# Designing a minibinder for a bacterial nitrile hydratase beta subunit domain-containing protein

Target sequence: MDQSTQDELAARINADESHFAGVLPREYVIAWRAYLAGLLEWGVLDVASHTTLVGRLPPVDDDPSVAILLGRDED

Starting binder: SELEREERDKRKIIRKAIAMLAAGIYDEEEAEEIKRKFEEFKKKFPNASPETIENLEEMLNQIFETLIEEEKARNQ

In silico complex, binder last:
Amino acid sequence: MDQSTQDELAARINADESHFAGVLPREYVIAWRAYLAGLLEWGVLDVASHTTLVGRLPPVDDDPSVAILLGRDED
Amino acid sequence: SELEREERDKRKIIRKAIAMLAAGIYDEEEAEEIKRKFEEFKKKFPNASPETIENLEEMLNQIFETLIEEEKARNQ
């Protein structure tokens, strides 16, 4: 895992939070969670880095990332 | 090819584990199913590299530990 990758992603999350005056909208939280999950799935992030980055985001109910990860054609 | 099938099946295991992580709830039955799928993967692909097996196992263990720790924090 590259620390500069984690640092860049954290900085981009912080920039979005600042853009919205410290209150990240639900749709942006969900988008960030989905993006980070994809980076974990494809090996760009390790679990520790993913956990750190997701921890910077507010909690959210009913995250559609679960359905996206499972896919519609799962047996 | 064999490598394409191996990668596809590995990805399915990874996606199930990350989905559980995204849901944020450690479900013991789901965790055991994921472990069973990992054992099946090892049997289906005996020529998979030791690094592939070790990396997948490490990732699964880290996800399970993360969920367990989050559950403990939530219960405090």

All structures and outcomes here are computed predictions, not laboratory measurements.

## Round 1

Is Met59Ile expected to reduce binding to the target?

Prediction: Yes, it reduces it sharply. Met59, on the binder's third helix, rests against target Leu40, whereas isoleucine only grazes target Val47. Binder Arg11 also stops packing against target Glu41. The shorter, branched side chain probably lacks methionine's flexible reach. The starting binder stays.

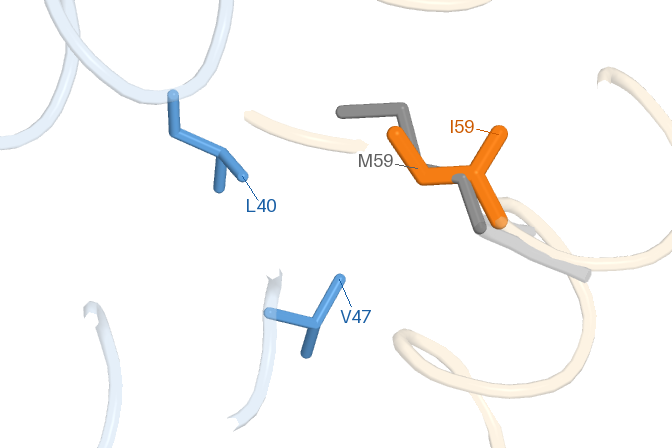
Met59Ile near target Leu40 and Val47, with the old side chain gray, the new one orange and target residues blue. These views use one predicted model apiece and draw its polar contacts as dashes; the text follows the consensus of the predictions, so the two can differ.

## Round 2

What does Ile14Glu + Arg15Lys + Ile18Phe do to the modelled interaction?

Prediction: It loosens it greatly. All three original residues, on the binder's first helix, touch target Glu41. Arg15 also hydrogen-bonds to the backbone of target Leu69, and Ile18 nestles among target Ala37, Leu40 and Leu69. The variant cannot be placed reliably, so its contacts are unknown. Charge repulsion at 14 or crowding at 18 could contribute, but neither is tested alone.

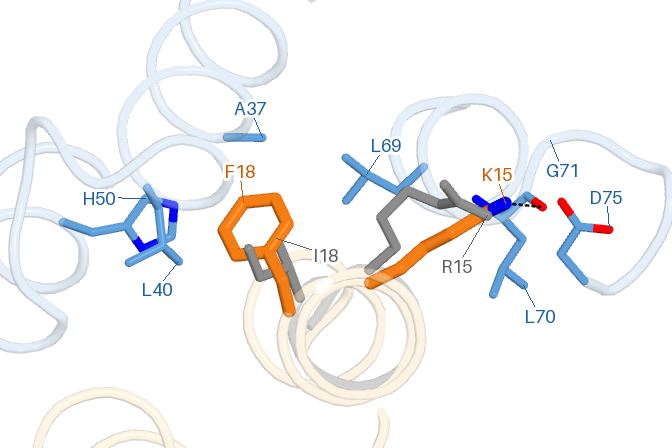
Ile18Phe and Arg15Lys with target residues including Ala37, Leu40 and Leu69.

## Round 3

If only predicted improvements are worth making, does Ile14Glu + Lys16Arg qualify?

Prediction: It doesn't; binding falls steeply. Binder Ile14 lies against target Glu41, while Lys16 just brushes target Leu70. Again the variant has no dependable position on the target. Both rounds containing Ile14Glu fare badly, suggesting that an acid beside Glu41 is unwelcome, although Lys16Arg may share the blame.

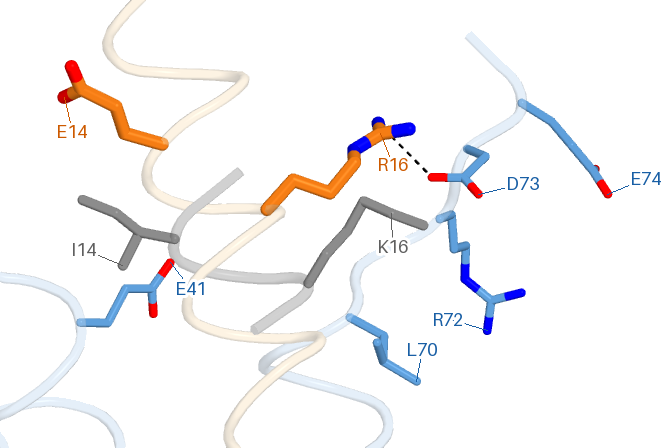
Lys16Arg and Ile14Glu with target residues including Glu41 and Leu70.

## Round 4

Does Ala22Leu make the modelled binder stickier?

Prediction: Yes, stickier. Position 22, on the first helix, keeps its backbone hydrogen bond to target Arg33, and leucine now reaches target Ser65 and Leu69. Binder Arg15 also gains a salt bridge to target Glu41. Leucine probably covers nonpolar surface that alanine leaves open. This becomes the best design so far.

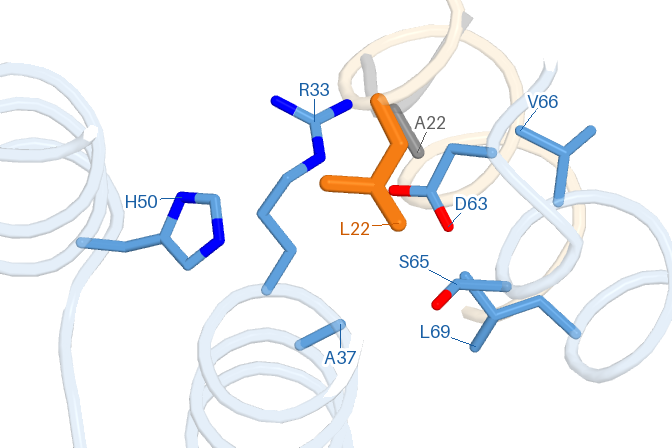
Ala22Leu with target residues including Arg33, Ser65 and Leu69.

## Round 5

Is Gln62Ile predicted to weaken binding?

Prediction: Yes, substantially. Gln62, on the third helix, sits against target Val47; isoleucine only skims Val47 and Thr51. Binder Glu58 and Met59 now meet Val47 while Ile63 leaves it, Leu21 loses target His50, and Arg15 loses its salt bridge. The branched side chain seems to shift how the binder sits, so a greasier residue need not suit a greasy neighbour.

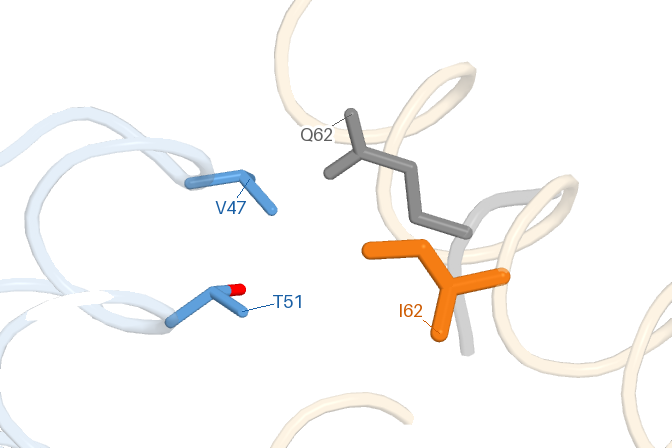
Gln62Ile near target Val47 and Thr51, with the old binder laid onto the new pose.

## Round 6

How does Ala19Glu + Met59Phe affect the computed interaction?

Prediction: It loosens it considerably. Binder Ala19 fits against target Leu69 and Leu70; glutamate gives up both and touches Val66 instead. Binder Leu22 also loses Leu69. Phe59 keeps target Leu40 and adds Val47. Putting a charge into the leucine patch is a plausible cause, though the phenylalanine cannot be cleared.

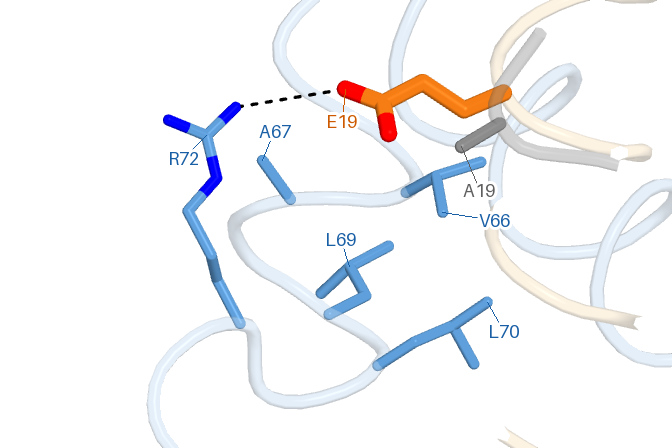
Ala19Glu with target residues including Val66, Leu69 and Leu70.

## Round 7

On a budget that covers only predicted gains, does Arg15Val + Ile18Leu + Met59Tyr qualify?

Prediction: It doesn't; binding drops a long way. Valine cannot make binder Arg15's salt bridge to target Glu41 or its side-chain hydrogen bonds. The other substitutions reshape both binder residues that touch target Leu40. With no trustworthy arrangement for the complex, the damage cannot be apportioned.

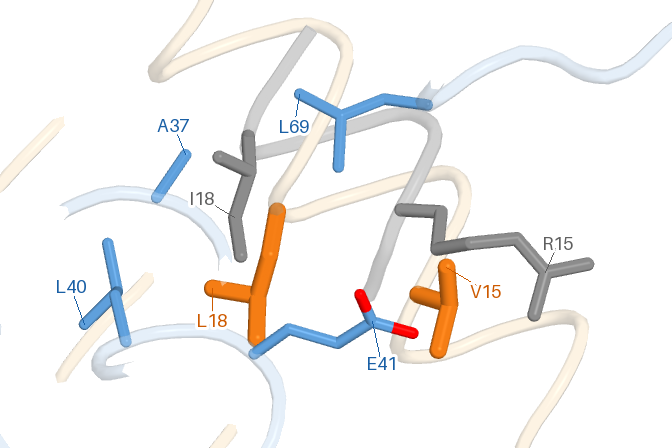
Arg15Val and Ile18Leu, laid onto the earlier design's pose, near target Ala37, Leu40, Glu41 and Leu69.

## Round 8

Is the binder predicted to be stickier with Arg11His + Ile68Lys?

Prediction: Yes, stickier. Arg11, on the first helix, hydrogen-bonds to the backbone of target Glu41; histidine bonds to the Glu41 side chain and still leans against Glu41 and Trp42. Position 68, on the third helix, has no lasting target contact either way. The new bond may help, but so might lysine's effect on the binder itself. Both substitutions carry forward in the best design so far.

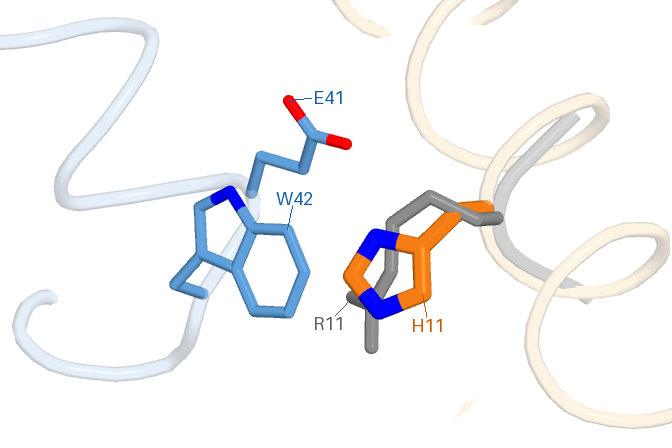
Arg11His beside target Glu41 and Trp42.

## Round 9

Does Ile13Val lower predicted binding?

Prediction: No, binding holds. Although position 13 is on the first helix, neither side chain engages the target, which probably explains why losing one carbon matters little. Ile13 stays.

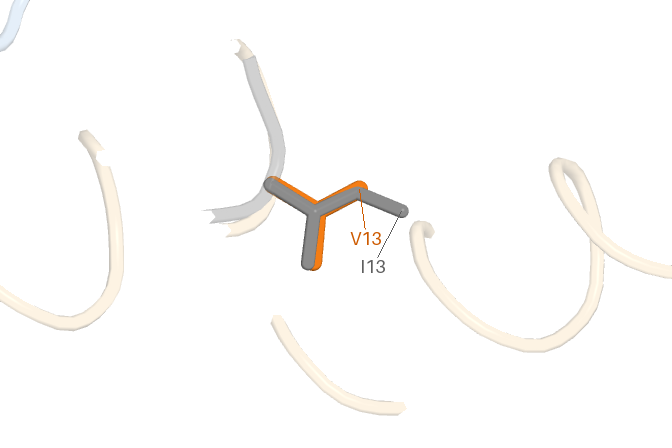
Ile13Val, with no target residue close enough to draw.

## Round 10

What is His11Arg + Leu22Gln + Ala23Met expected to do to the interaction?

Prediction: Nothing notable; the interaction holds. Binder Arg11 keeps touching target Glu41 and Trp42, without histidine's hydrogen bond. Gln22 loses target Leu69 but meets Ala37 and adds hydrogen bonds to Ser65 and the Arg33 backbone. Met23 settles against target Val66, which alanine hardly reaches. Gains and losses may cancel, and none of the three is kept.

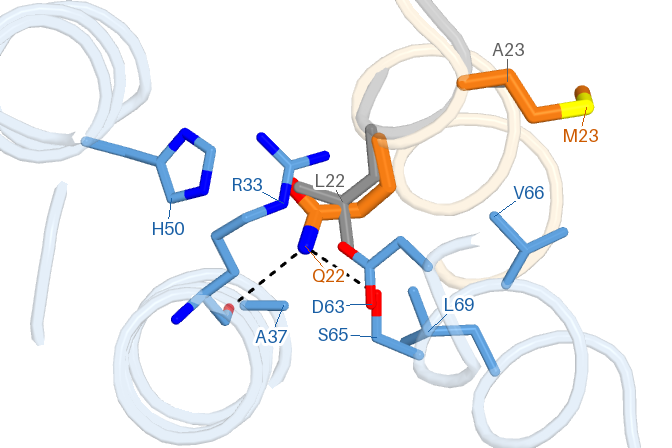
Leu22Gln and Ala23Met with target residues including Arg33, Ala37, Ser65, Val66 and Leu69.

## Round 11

Does Ile53Val make the cut if only predicted improvements count?

Prediction: It doesn't; binding is flat. This third-helix position stays clear of the target with either residue, and the binder apparently tolerates the smaller one. Ile53 remains.

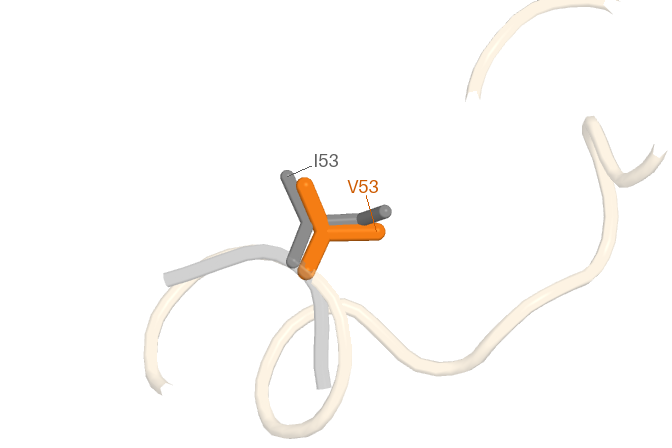
Ile53Val, with no target residue in drawing range.

## Round 12

Does Lys16Tyr + Leu21Thr + Met59Ile give a stickier binder in the model?

Prediction: No, much less sticky. Binder Tyr16 makes fuller contact with target Leu70 than lysine does, but Thr21 nearly loses His50 and Ile59 only glances off Leu40 and Val47. New contacts, from binder Leu22 to target Arg33 and Ser65 and from binder Thr66 to target Thr51, do not compensate. Met59Ile, harmful alone in round 1, is a likely contributor.

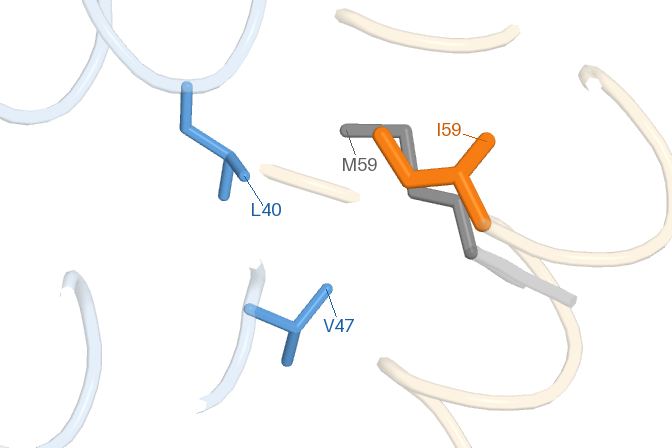
Met59Ile near target Leu40 and Val47.

## Round 13

Should Ile14Val + Glu70Phe be expected to reduce binding?

Prediction: No, binding holds. Binder Val14 preserves the contact with target Glu41, so a smaller nonpolar residue seems acceptable here. On the third helix, Phe70 lies against target Thr51, which glutamate scarcely meets, and binder Thr66 joins it. The extra contact brings no net gain, and neither substitution is kept.

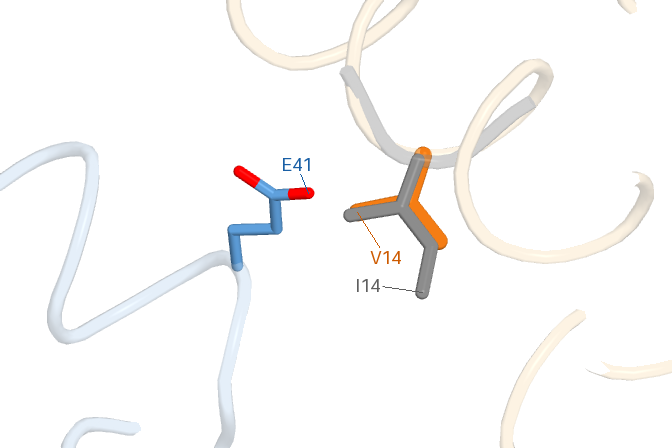
Ile14Val beside target Glu41.

## Round 14

What does Ala23Ile + Glu58Ser + Glu70Gln do to the predicted interaction?

Prediction: It tightens it. Binder Ile23 turns alanine's faint contact with target Val66 into proper packing. Position 58 stays off the target, position 70 still only brushes target Thr51, and binder Thr66 now rests against Thr51. Covering Val66 may help, as may removing two negative charges facing an acidic target, but the effects are not separated. All three join the best design so far.

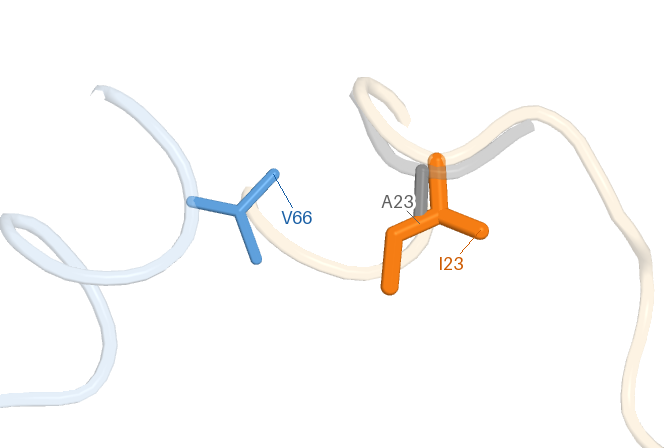
Ala23Ile beside target Val66.

## Round 15

With room only for predicted gains, does Leu22Asn qualify?

Prediction: It doesn't; binding goes down. Asparagine keeps the backbone hydrogen bond to target Arg33 and adds a hydrogen bond to Ser65, but gives up leucine's packing against Ser65 and Leu69. Glutamine, tolerated alongside other substitutions in round 10, is longer and reaches Ala37. Filling the space may therefore matter more than polarity. Leu22 stays.

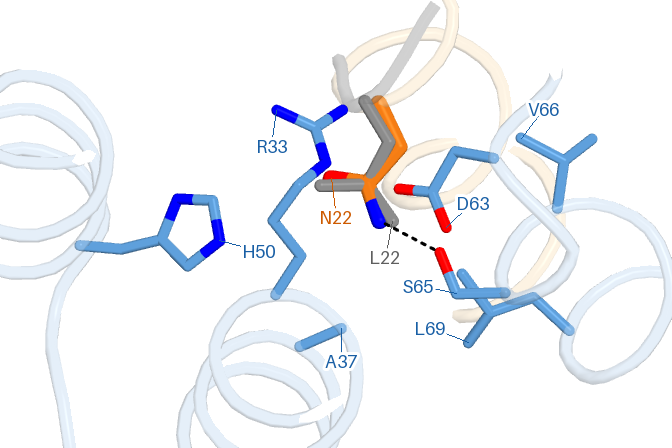
Leu22Asn with target residues including Arg33, Ser65 and Leu69.

## Round 16

Is Lys16Tyr predicted to make the binder stickier?

Prediction: No, far less sticky. Tyrosine lies against target Leu70, which lysine only grazes, so the contacts do not explain the loss. Lysine's positive charge may matter near the target's acidic tail. This substitution could also have contributed in round 12.

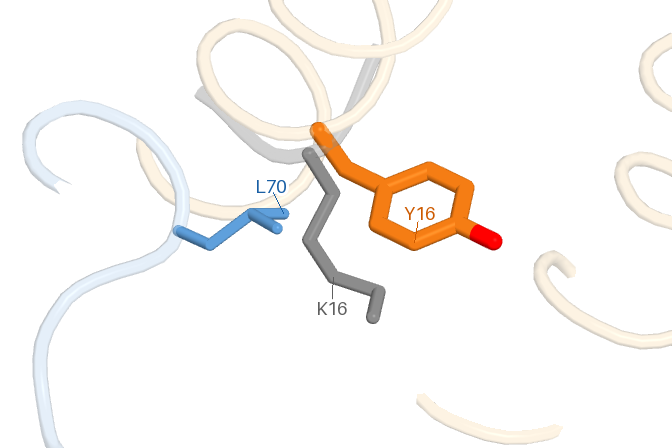
Lys16Tyr beside target Leu70.

## Round 17

Does Glu4Ala + Ile23Met reduce computed binding?

Prediction: No, binding holds. Position 4, early in the first helix, has no persistent target contact, and Met23 covers target Val66 as isoleucine does. Either nonpolar side chain seems to serve. Neither substitution is kept.

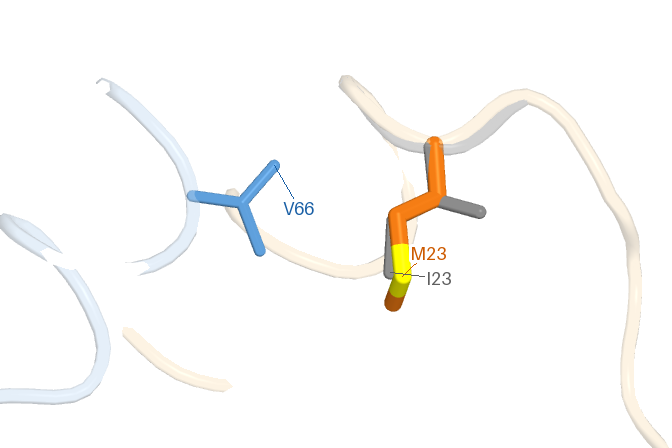
Ile23Met beside target Val66.

## The resulting design

The overall best comes from round 14 and carries Arg11His + Ala22Leu + Ala23Ile + Glu58Ser + Ile68Lys + Glu70Gln. It is predicted to bind far better than the starting binder, with a confidently modelled interface.

Final binder: SELEREERDKHKIIRKAIAMLLIGIYDEEEAEEIKRKFEEFKKKFPNASPETIENLESMLNQIFETLKEQEKARNQ

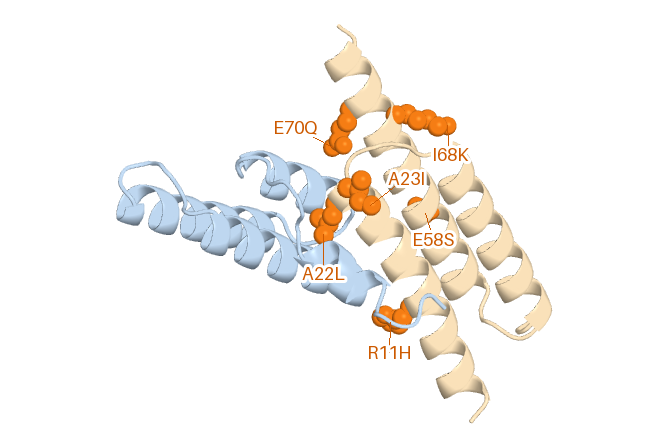
The final complex, with the target pale blue, the binder pale orange and side chains that differ from the start as orange spheres.

## What this target wants

The predictions favor a first helix that pairs polar contacts at target Glu41 with nonpolar packing further along. Around Glu41, they favor binder His11 (arginine may also serve), isoleucine or valine at 14, and Arg15 for its salt bridge and its bond to the target backbone. Along target Ala37, Leu40, Val66, Leu69 and Leu70, they favor binder Ile18, a small Ala19, a space-filling Leu22, and isoleucine or methionine at 23. Binder Leu21 covers target His50. Only position 22 among these is tested alone.

On the third helix, they favor flexible Met59 against target Leu40 and Gln62 against Val47, supported by binder Ile63 on Val47 and Thr66 on Thr51.

They disfavor isoleucine at binder positions 59 and 62, tyrosine in place of Lys16, and asparagine at 22. Glutamate at 14 or 19 is also suspect, though seen only in combinations. An added contact is no guarantee of a better prediction.